# Substitutions in a nanobody designed against a grapevine expansin

The target was an expansin from Vitis vinifera, modeled with this sequence: MSEAAFAEIAGIHADIVPVQYRRVKCHRNGGMRFTVSGNSHYYQVLITNVGLDGEVVAVKVKGSRTGWIPMARNWGQIWQCNINLEGQPLSFEVTTSSGKTLTSYNVASGNWRFGQTFEGKQF

The starting nanobody, numbered sequentially rather than by an antibody scheme, was: QVQLVESGGGLVQAGGSLRLSCAASERIPDNYGVGWFRQAPGKEREFVAAIDWGFGLTDYADSVKGRFTISRDNNKNTISLQMNSLKPEDTAVYYCAAARNVRDPGYPSRYDHWGQGTQVTVSS

The two are predicted to dock like this:
Amino acid sequence: MSEAAFAEIAGIHADIVPVQYRRVKCHRNGGMRFTVSGNSHYYQVLITNVGLDGEVVAVKVKGSRTGWIPMARNWGQIWQCNINLEGQPLSFEVTTSSGKTLTSYNVASGNWRFGQTFEGKQF
Amino acid sequence: QVQLVESGGGLVQAGGSLRLSCAASERIPDNYGVGWFRQAPGKEREFVAAIDWGFGLTDYADSVKGRFTISRDNNKNTISLQMNSLKPEDTAVYYCAAARNVRDPGYPSRYDHWGQGTQVTVSS
């Protein structure tokens, strides 16, 4: 239900107040976005545009020469690992607080560069 | 070892503005968080604002949202805090702080490097 439609319904009876604004899941345009930063010693990813009613609580990254590597959470949705990922296509597994897990395989090609943003799947 | 030096503190009338600056002695790596904290006499050190060096994400204490703006200048290796609409309650010593891999930017214990502080006094 859209926020506008909910507000229309909730405003029918003034004597029913209080008016409560429920959290409404908004549509997200496109997939999850992964912005890569760091250098040859550490790799960070910022995760944005996540279509969910919870928060991201776990992230794993995989290069073509690695297994799945759990990433450490920094601030907000910044996630880091210190395993060498240079020159490797990157895949991400994202788990939300609602318990859902979504895997985006090879969202960054082997020629990715720091500062680039890549689009993966969406919940 | 990074050293942090604050400047820009002073005396200002309520409703006025100040701009604090924090100079780092070394290039700040992308995985650092840098923040401003403040401490009034008899109170615990409290969070004001923080910025993630790599992505530029910011976070603010509720008491300063809309009035204070944190920014960074990678070329000058500096962090600034623009403080507008100042109130007597903003009177404190302001500290610049930095740490690698900060998870919770609002907690002073997460920060490894601290400046010596600069006094801000807001008169009514």

All structures and effects on binding were computed, and none was tested experimentally.

## Val102Ile and Tyr107Leu

Both substitutions lay in the nanobody's third binding loop, CDR3. Val102 formed a backbone-to-backbone hydrogen bond with target Trp75, whereas Tyr107 had no persistent contact with the target.

Predicted affinity was higher than for the starting nanobody, and this mutant became the best design so far. Ile102 kept the hydrogen bond and Leu107 remained unengaged, so the contacts explained neither the gain nor which substitution supplied it.

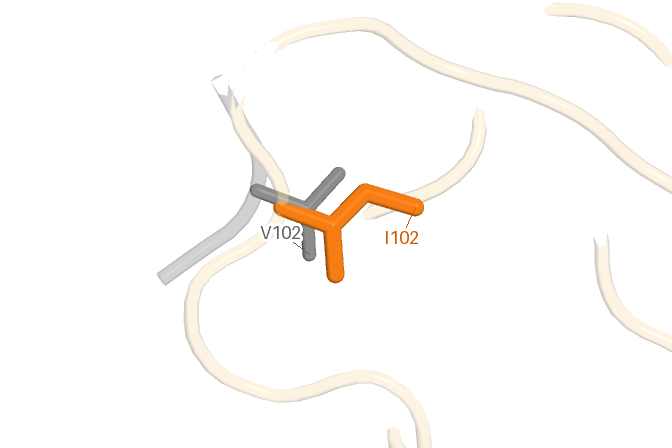
Val102Ile, with the old side chain gray and the new one orange; target residues, blue in close-ups, are too distant to appear here. The close-ups each come from a single predicted structure, whose polar contacts are dashed; the text follows the consensus of the predictions, so the two can differ.

## Asn31Pro and Gly54Trp

Asn31 in CDR1 rested against target Tyr42, and Gly54 in CDR2 grazed target Ser37. Replacing them with proline and tryptophan was predicted to be severely damaging, and no reliable binding arrangement emerged. Proline restricts the backbone and tryptophan needs far more room than glycine, so either could have disturbed the fit.

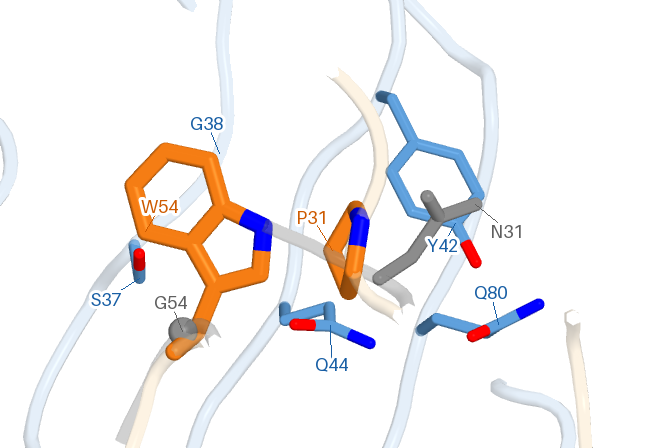
Asn31Pro and Gly54Trp beside target Ser37, Tyr42 and Gln44.

## Asp30Asn

Asp30 in CDR1 made a hydrogen bond to target Ser37 and, through its backbone, another to target Tyr42. Its neutral counterpart, asparagine, was predicted to be tolerated, but offered no gain and was not retained. Only the backbone bond survived, suggesting that the negative charge and the bond to Ser37 were dispensable.

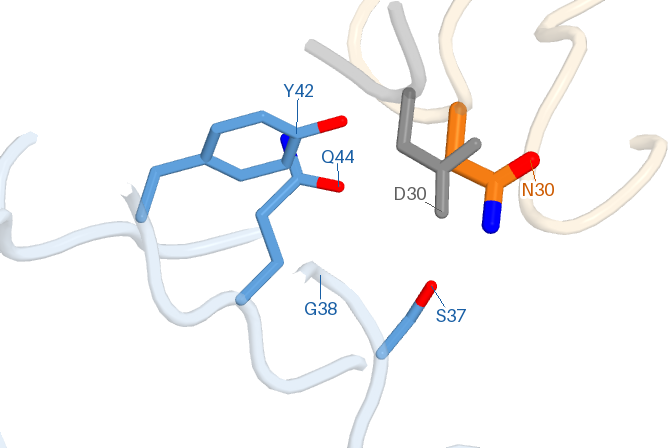
Asp30Asn with target Ser37, Gly38, Tyr42 and Gln44.

## Gly33Val

Gly33 in CDR1, which had no lasting contact with the target, became valine. The predicted effect was positive, and the substitution was carried forward. Val33 lay against target Trp75, probably supplying a nonpolar surface for the indole ring where glycine had left a space.

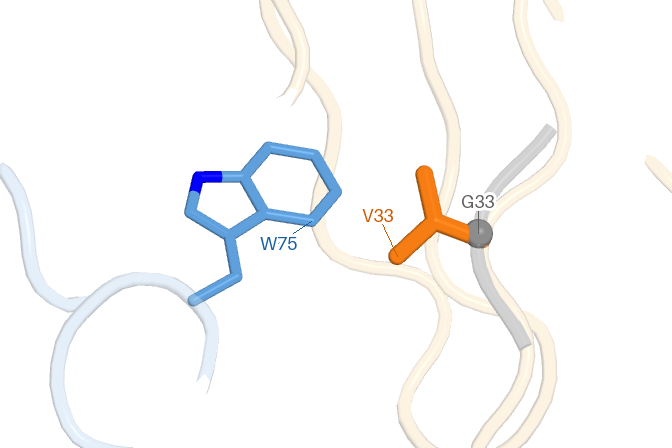
Gly33Val next to target Trp75.

## Asn31Phe, Pro105Ile and Gly106Tyr

In the best design so far, Asn31 touched target Tyr42 and hydrogen-bonded to it through both backbone and side chain. In CDR3, Pro105 leaned on target Trp75, while Gly106 had no regular partner.

The triple mutant was strongly disfavored by the calculation. The nanobody shifted, and Phe31 met target Gly38, Asn39, Tyr42 and Gln44 without the former hydrogen bonds. Ile105 still reached Trp75, and Tyr106 gained no lasting contact. Nanobody Asp30 also lost its bonds to Ser37 and Tyr42, and nanobody Ala50 parted from Trp75. The broader aromatic contact apparently could not compensate, although the shift could not be traced to one substitution.

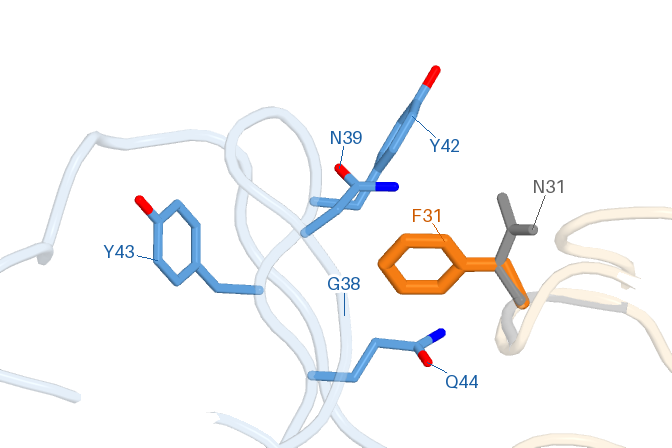
Asn31Phe near target Gly38, Asn39, Tyr42 and Gln44, with the earlier nanobody superimposed on the new pose.

## Pro105Ile and Arg110Asp

Here the replacement of Pro105, which contacted target Trp75, was paired with a charge reversal at Arg110, a CDR3 residue without a stable target contact. Predicted affinity was much lower, and the nanobody could not be placed with confidence. Pro105Ile had now appeared in two poor mutants, suggesting that proline's rigidity supported the loop, although neither isolated it.

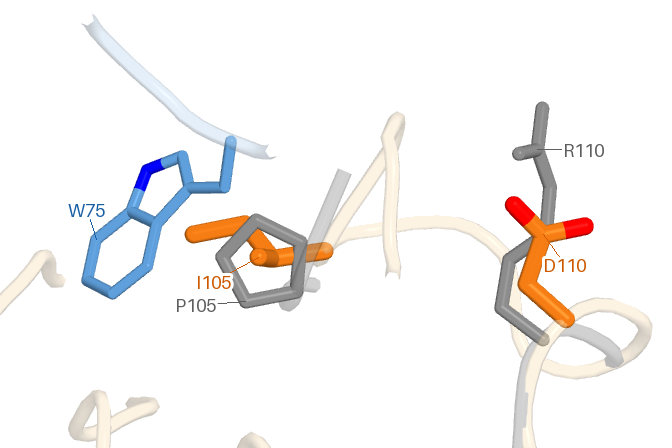
Pro105Ile and Arg110Asp with target Trp75.

## Gly54Ala and Ile102Val

This mutant added a methyl group at Gly54, which lightly touched target Ser37, and restored valine at Ile102, whose backbone bonded to that of target Trp75. The pair was predicted to be harmful. Ala54 only brushed target Ser37 and Gln44, while Val102 lost the hydrogen bond and made marginal contact with target Asn74 and Trp75. That loss may have mattered, but valine had supported the same bond in the starting nanobody, so it seemed to depend on context.

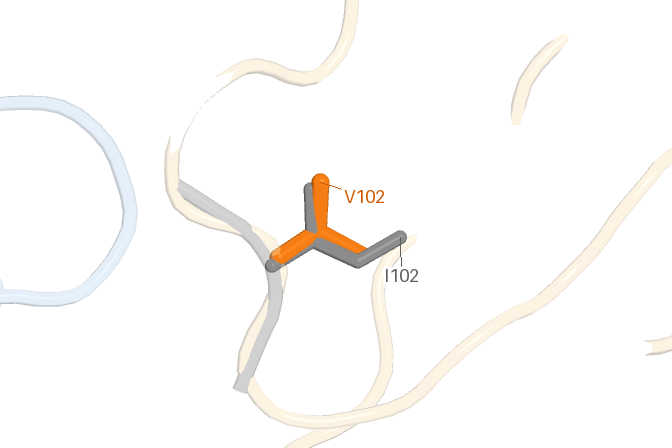
Ile102Val, with no target residue near enough to be drawn.

## Asp52Gly

Asp52 in CDR2 lay against target Trp75 and Ile78. Removing its side chain had a strongly negative predicted effect. Gly52 scarcely reached Trp75 and no longer met Ile78, and nanobody Arg103 lost its packing against target Asn74. Despite its charge, aspartate seemed to fill a useful space beside these nonpolar side chains, and may also have organized the surrounding loops.

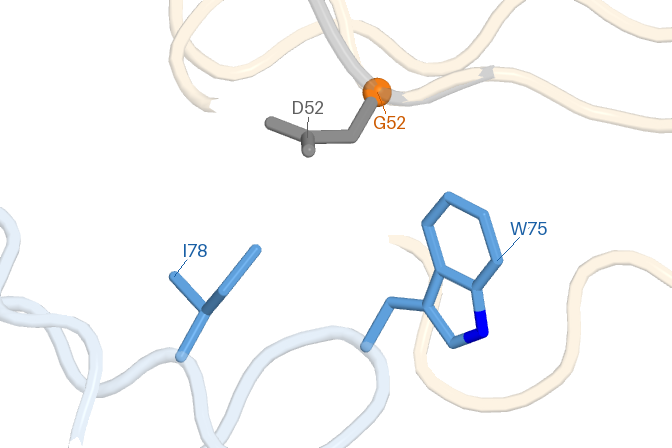
Asp52Gly beside target Trp75 and Ile78.

## Leu57Ile

Leu57 in CDR2 contacted target Leu46 and Ile78. Exchanging it for isoleucine was predicted to be harmless but brought no advantage, so leucine stayed. Ile57 kept both contacts and also reached target Trp75. This hydrophobic patch appeared to accept either isomer, and an extra contact did not in itself raise predicted affinity.

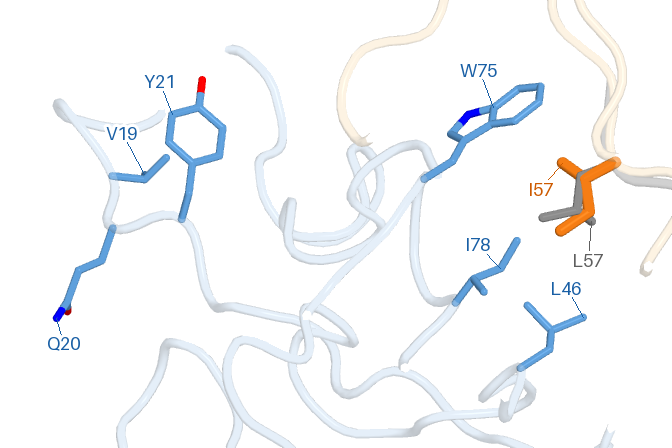
Leu57Ile with target residues including Leu46, Trp75 and Ile78.

## Asn31Ser and Gly54Glu

Asn31, hydrogen-bonded to target Tyr42, was shortened to serine, while Gly54, just within reach of target Ser37, became glutamate. The calculation heavily disfavored this mutant and gave no dependable complex. Serine may have been too short to replace the amide, or glutamate may have brought bulk and charge into a confined space.

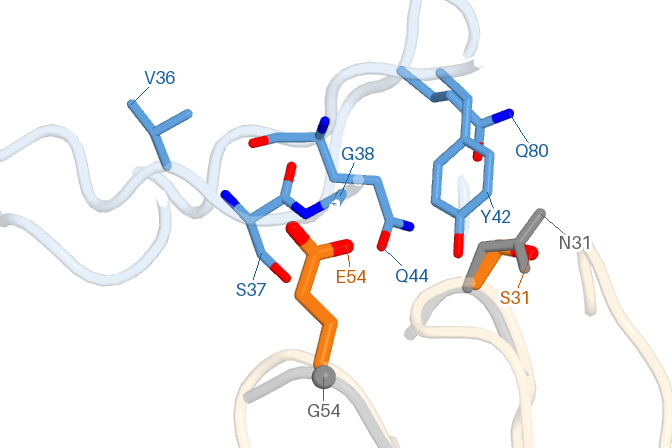
Asn31Ser and Gly54Glu near target Ser37, Tyr42 and Gln44, with the mutant superimposed on the earlier pose.

## Asp52Asn, Phe55Trp and Leu57Lys

Three CDR2 residues changed together. Asp52 had contacted target Trp75 and Ile78, and Leu57 target Leu46 and Ile78. Phe55 had spanned the target's strands at Thr35, Ser37, Gln44, Val45, Leu46 and Ile78.

The combination was predicted to be very harmful, and its binding geometry remained uncertain. A lysine charge on a hydrophobic patch and an enlarged ring at position 55 were both plausible causes, while the contribution of Asp52Asn could not be separated.

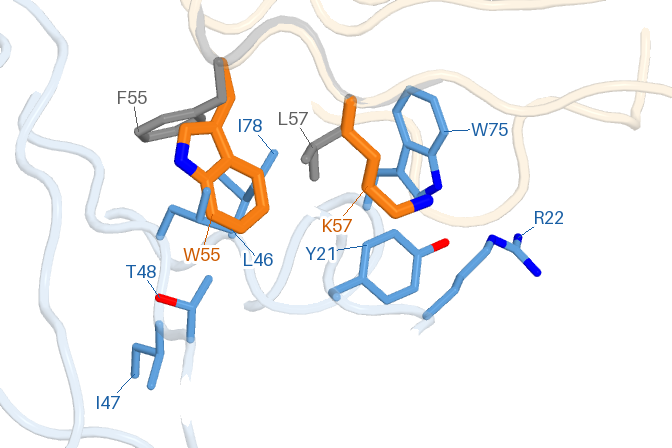
Phe55Trp and Leu57Lys near target Leu46, Trp75 and Ile78, with the mutant overlaid on the earlier pose.

## Asn101Gly, Ile102Val and Asp104Glu

Within CDR3, Asn101 skimmed target Asn74 and Gln80, Ile102 held the backbone bond to target Trp75, and Asp104 had no consistent target contact. With all three replaced, predicted affinity was far lower. Gly101 only grazed Asn74, Val102 touched Trp75 faintly without the bond, and Glu104 remained unengaged. Glycine may have loosened the loop, and loss of the backbone pairing again accompanied a poorer prediction.

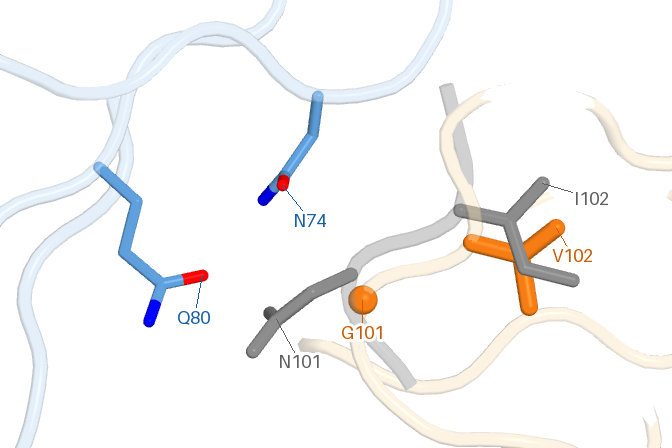
Asn101Gly and Ile102Val with target Asn74 and Gln80.

## Pro29Ala, Asp30Gly and Leu57Ile

In CDR1, Pro29 made glancing contact with target Tyr42, and Asp30 hydrogen-bonded to target Ser37 and Tyr42. Leu57 rested on target Leu46 and Ile78.

The three substitutions together were predicted to be advantageous, and all entered the best design so far. Ala29 still grazed Tyr42, Gly30 kept only the backbone bond to Tyr42, and Ile57 lay against Leu46. Elsewhere, nanobody Asn101 gained hydrogen bonds to target Asn74 and Gln80. Since Leu57Ile alone had been neutral, a more flexible CDR1 may have let CDR3 settle more closely, although no single substitution could be credited.

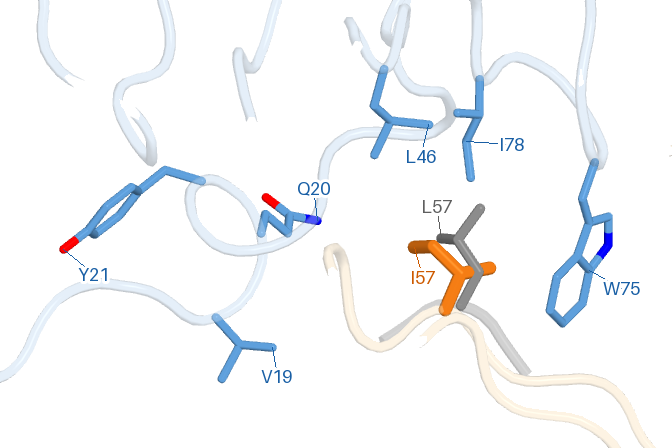
Leu57Ile among target Tyr21, Leu46, Trp75 and Ile78.

## Asn31Leu and Asn101Phe

Two nanobody asparagines gave way to hydrophobic residues. Asn31 had touched target Tyr42 and bonded to it through the backbone, and Asn101 had hydrogen-bonded to target Asn74 and Gln80. The predicted effect was sharply negative, with no trustworthy placement of the nanobody. Neither new side chain could form the hydrogen bonds of an amide, and phenylalanine may also have crowded its polar neighbors.

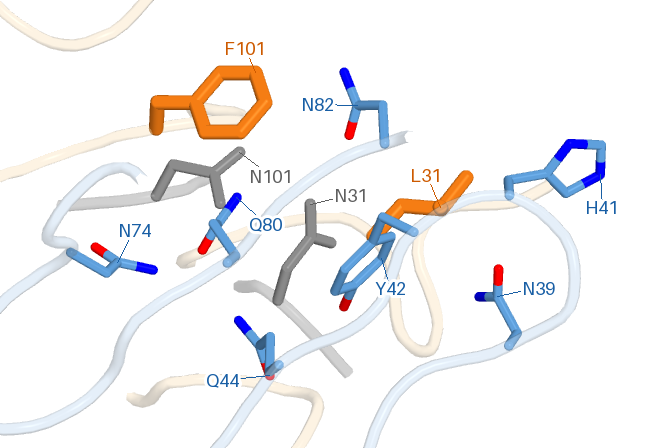
Asn31Leu and Asn101Phe with target Tyr42, Gln44, Asn74 and Gln80.

## Phe55Tyr

Tyrosine added a hydroxyl group to nanobody Phe55, whose ring covered target Thr35, Ser37, Gln44, Val45, Leu46 and Ile78. Predicted affinity was lower. Tyr55 hydrogen-bonded to the backbones of Thr35 and Leu46 but lost contact with Val45, and nanobody Asn101 lost its bond to target Asn74. The new bonds probably did not repay the cost of stripping water from the hydroxyl and accommodating it.

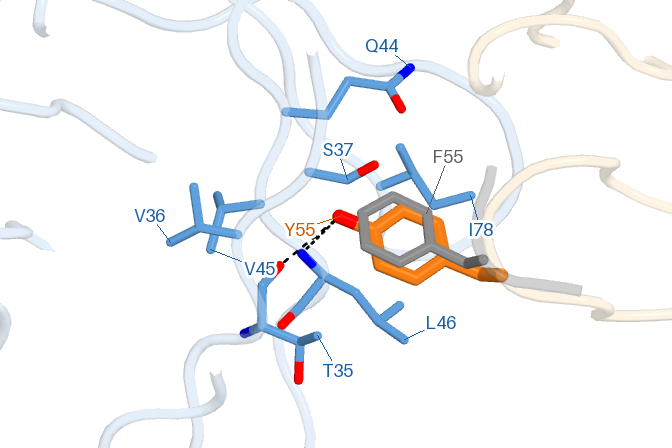
Phe55Tyr with target Thr35, Val45, Leu46 and neighboring residues.

## Phe55Trp

The same phenylalanine, seated across the target's strands, was next replaced by tryptophan alone. This was predicted to be highly damaging, and no credible complex was obtained. The double ring was probably too large for the site, which could also have contributed to the result of the earlier CDR2 triple mutant.

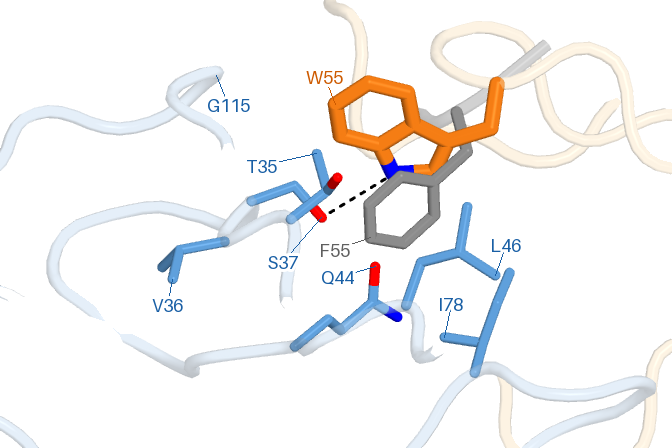
Phe55Trp near target Thr35, Ser37, Gln44, Leu46 and Ile78.

## Asn31Tyr and Phe55Met

Tyrosine replaced Asn31 beside target Tyr42, and methionine replaced Phe55 on the surface around target Leu46. The mutant was strongly disfavored by the calculation, which left its position unresolved. Flexible methionine may have been a poor substitute for a flat ring, but added bulk at position 31 was an equally possible cause.

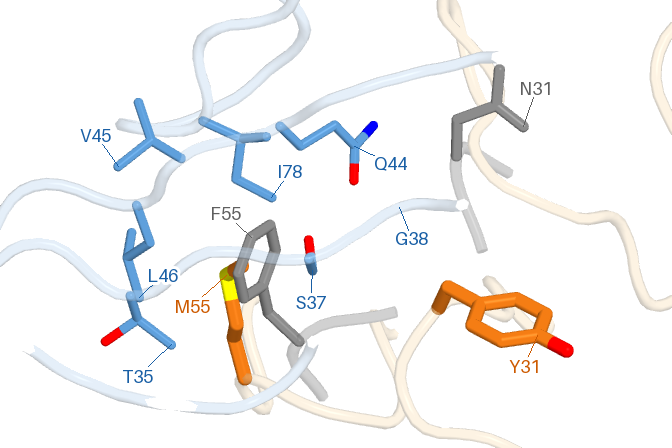
Asn31Tyr and Phe55Met with target Ser37, Gln44, Leu46 and Ile78.

## Ile51Asp and Asp59Ile

In CDR2, Ile51 made only slight contact with target Trp75, whereas Asp59 rested against it. Swapping their residue types was predicted to be severely harmful, and the new contacts could not be assigned reliably. Isoleucine at this position usually faces the nanobody core, so a charge there may have disturbed the fold. The loss of Asp59 may also have contributed.

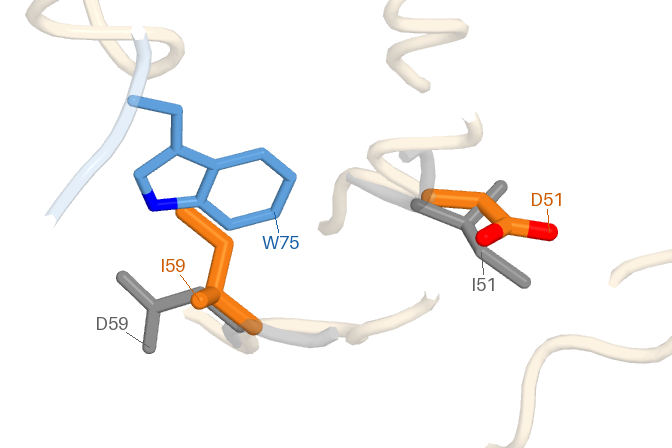
Ile51Asp and Asp59Ile near target Trp75, with the mutant superimposed on the earlier pose.

## The resulting design and what the predictions favored

The best design overall carried Pro29Ala, Asp30Gly, Gly33Val, Leu57Ile, Val102Ile and Tyr107Leu: QVQLVESGGGLVQAGGSLRLSCAASERIAGNYVVGWFRQAPGKEREFVAAIDWGFGITDYADSVKGRFTISRDNNKNTISLQMNSLKPEDTAVYYCAAARNIRDPGLPSRYDHWGQGTQVTVSS

Its predicted affinity was far higher than that of the starting nanobody, although its interface was modeled with only moderate confidence.

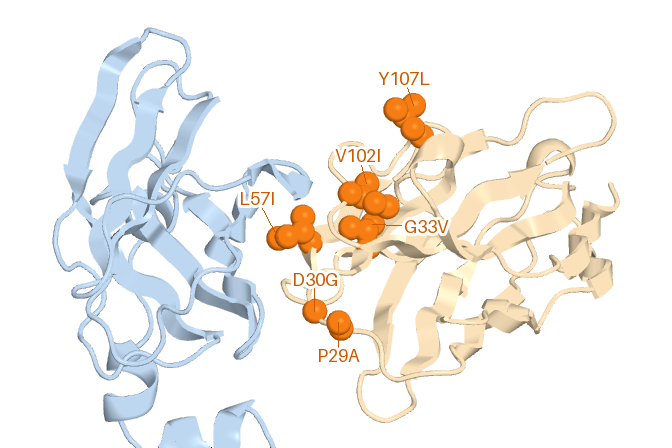
The whole final complex, with the target pale blue, the nanobody pale orange and side chains differing from the start as orange spheres.

The predictions favored a binder that surrounded target Trp75, here with Val33, Ala50, Asp52, Asp59 and Pro105, and paired with its backbone through Ile102. A small hydrophobic side chain at position 33 and aspartate at 52 were each preferred to glycine. On the target's adjoining strands, phenylalanine at binder position 55 was favored over tyrosine and especially tryptophan, while either leucine or isoleucine at 57 suited target Leu46.

Polar contacts completed the favored interface. The backbones of binder residues 30 and 31 bonded to target Tyr42, with no apparent need for an acidic side chain at 30, and the amide of binder Asn101 engaged target Asn74 and Gln80. Binder Arg103 lay against target Arg73 and Asn74, bringing like charges together, but was never varied.

The predictions argued against enlarging binder Phe55 or removing the side chain of Asp52. Mutants that replaced binder Asn31, Gly54, Asn101 or Pro105, or placed a charge at 51 or 57, were also disfavored, although that evidence came only from combined substitutions.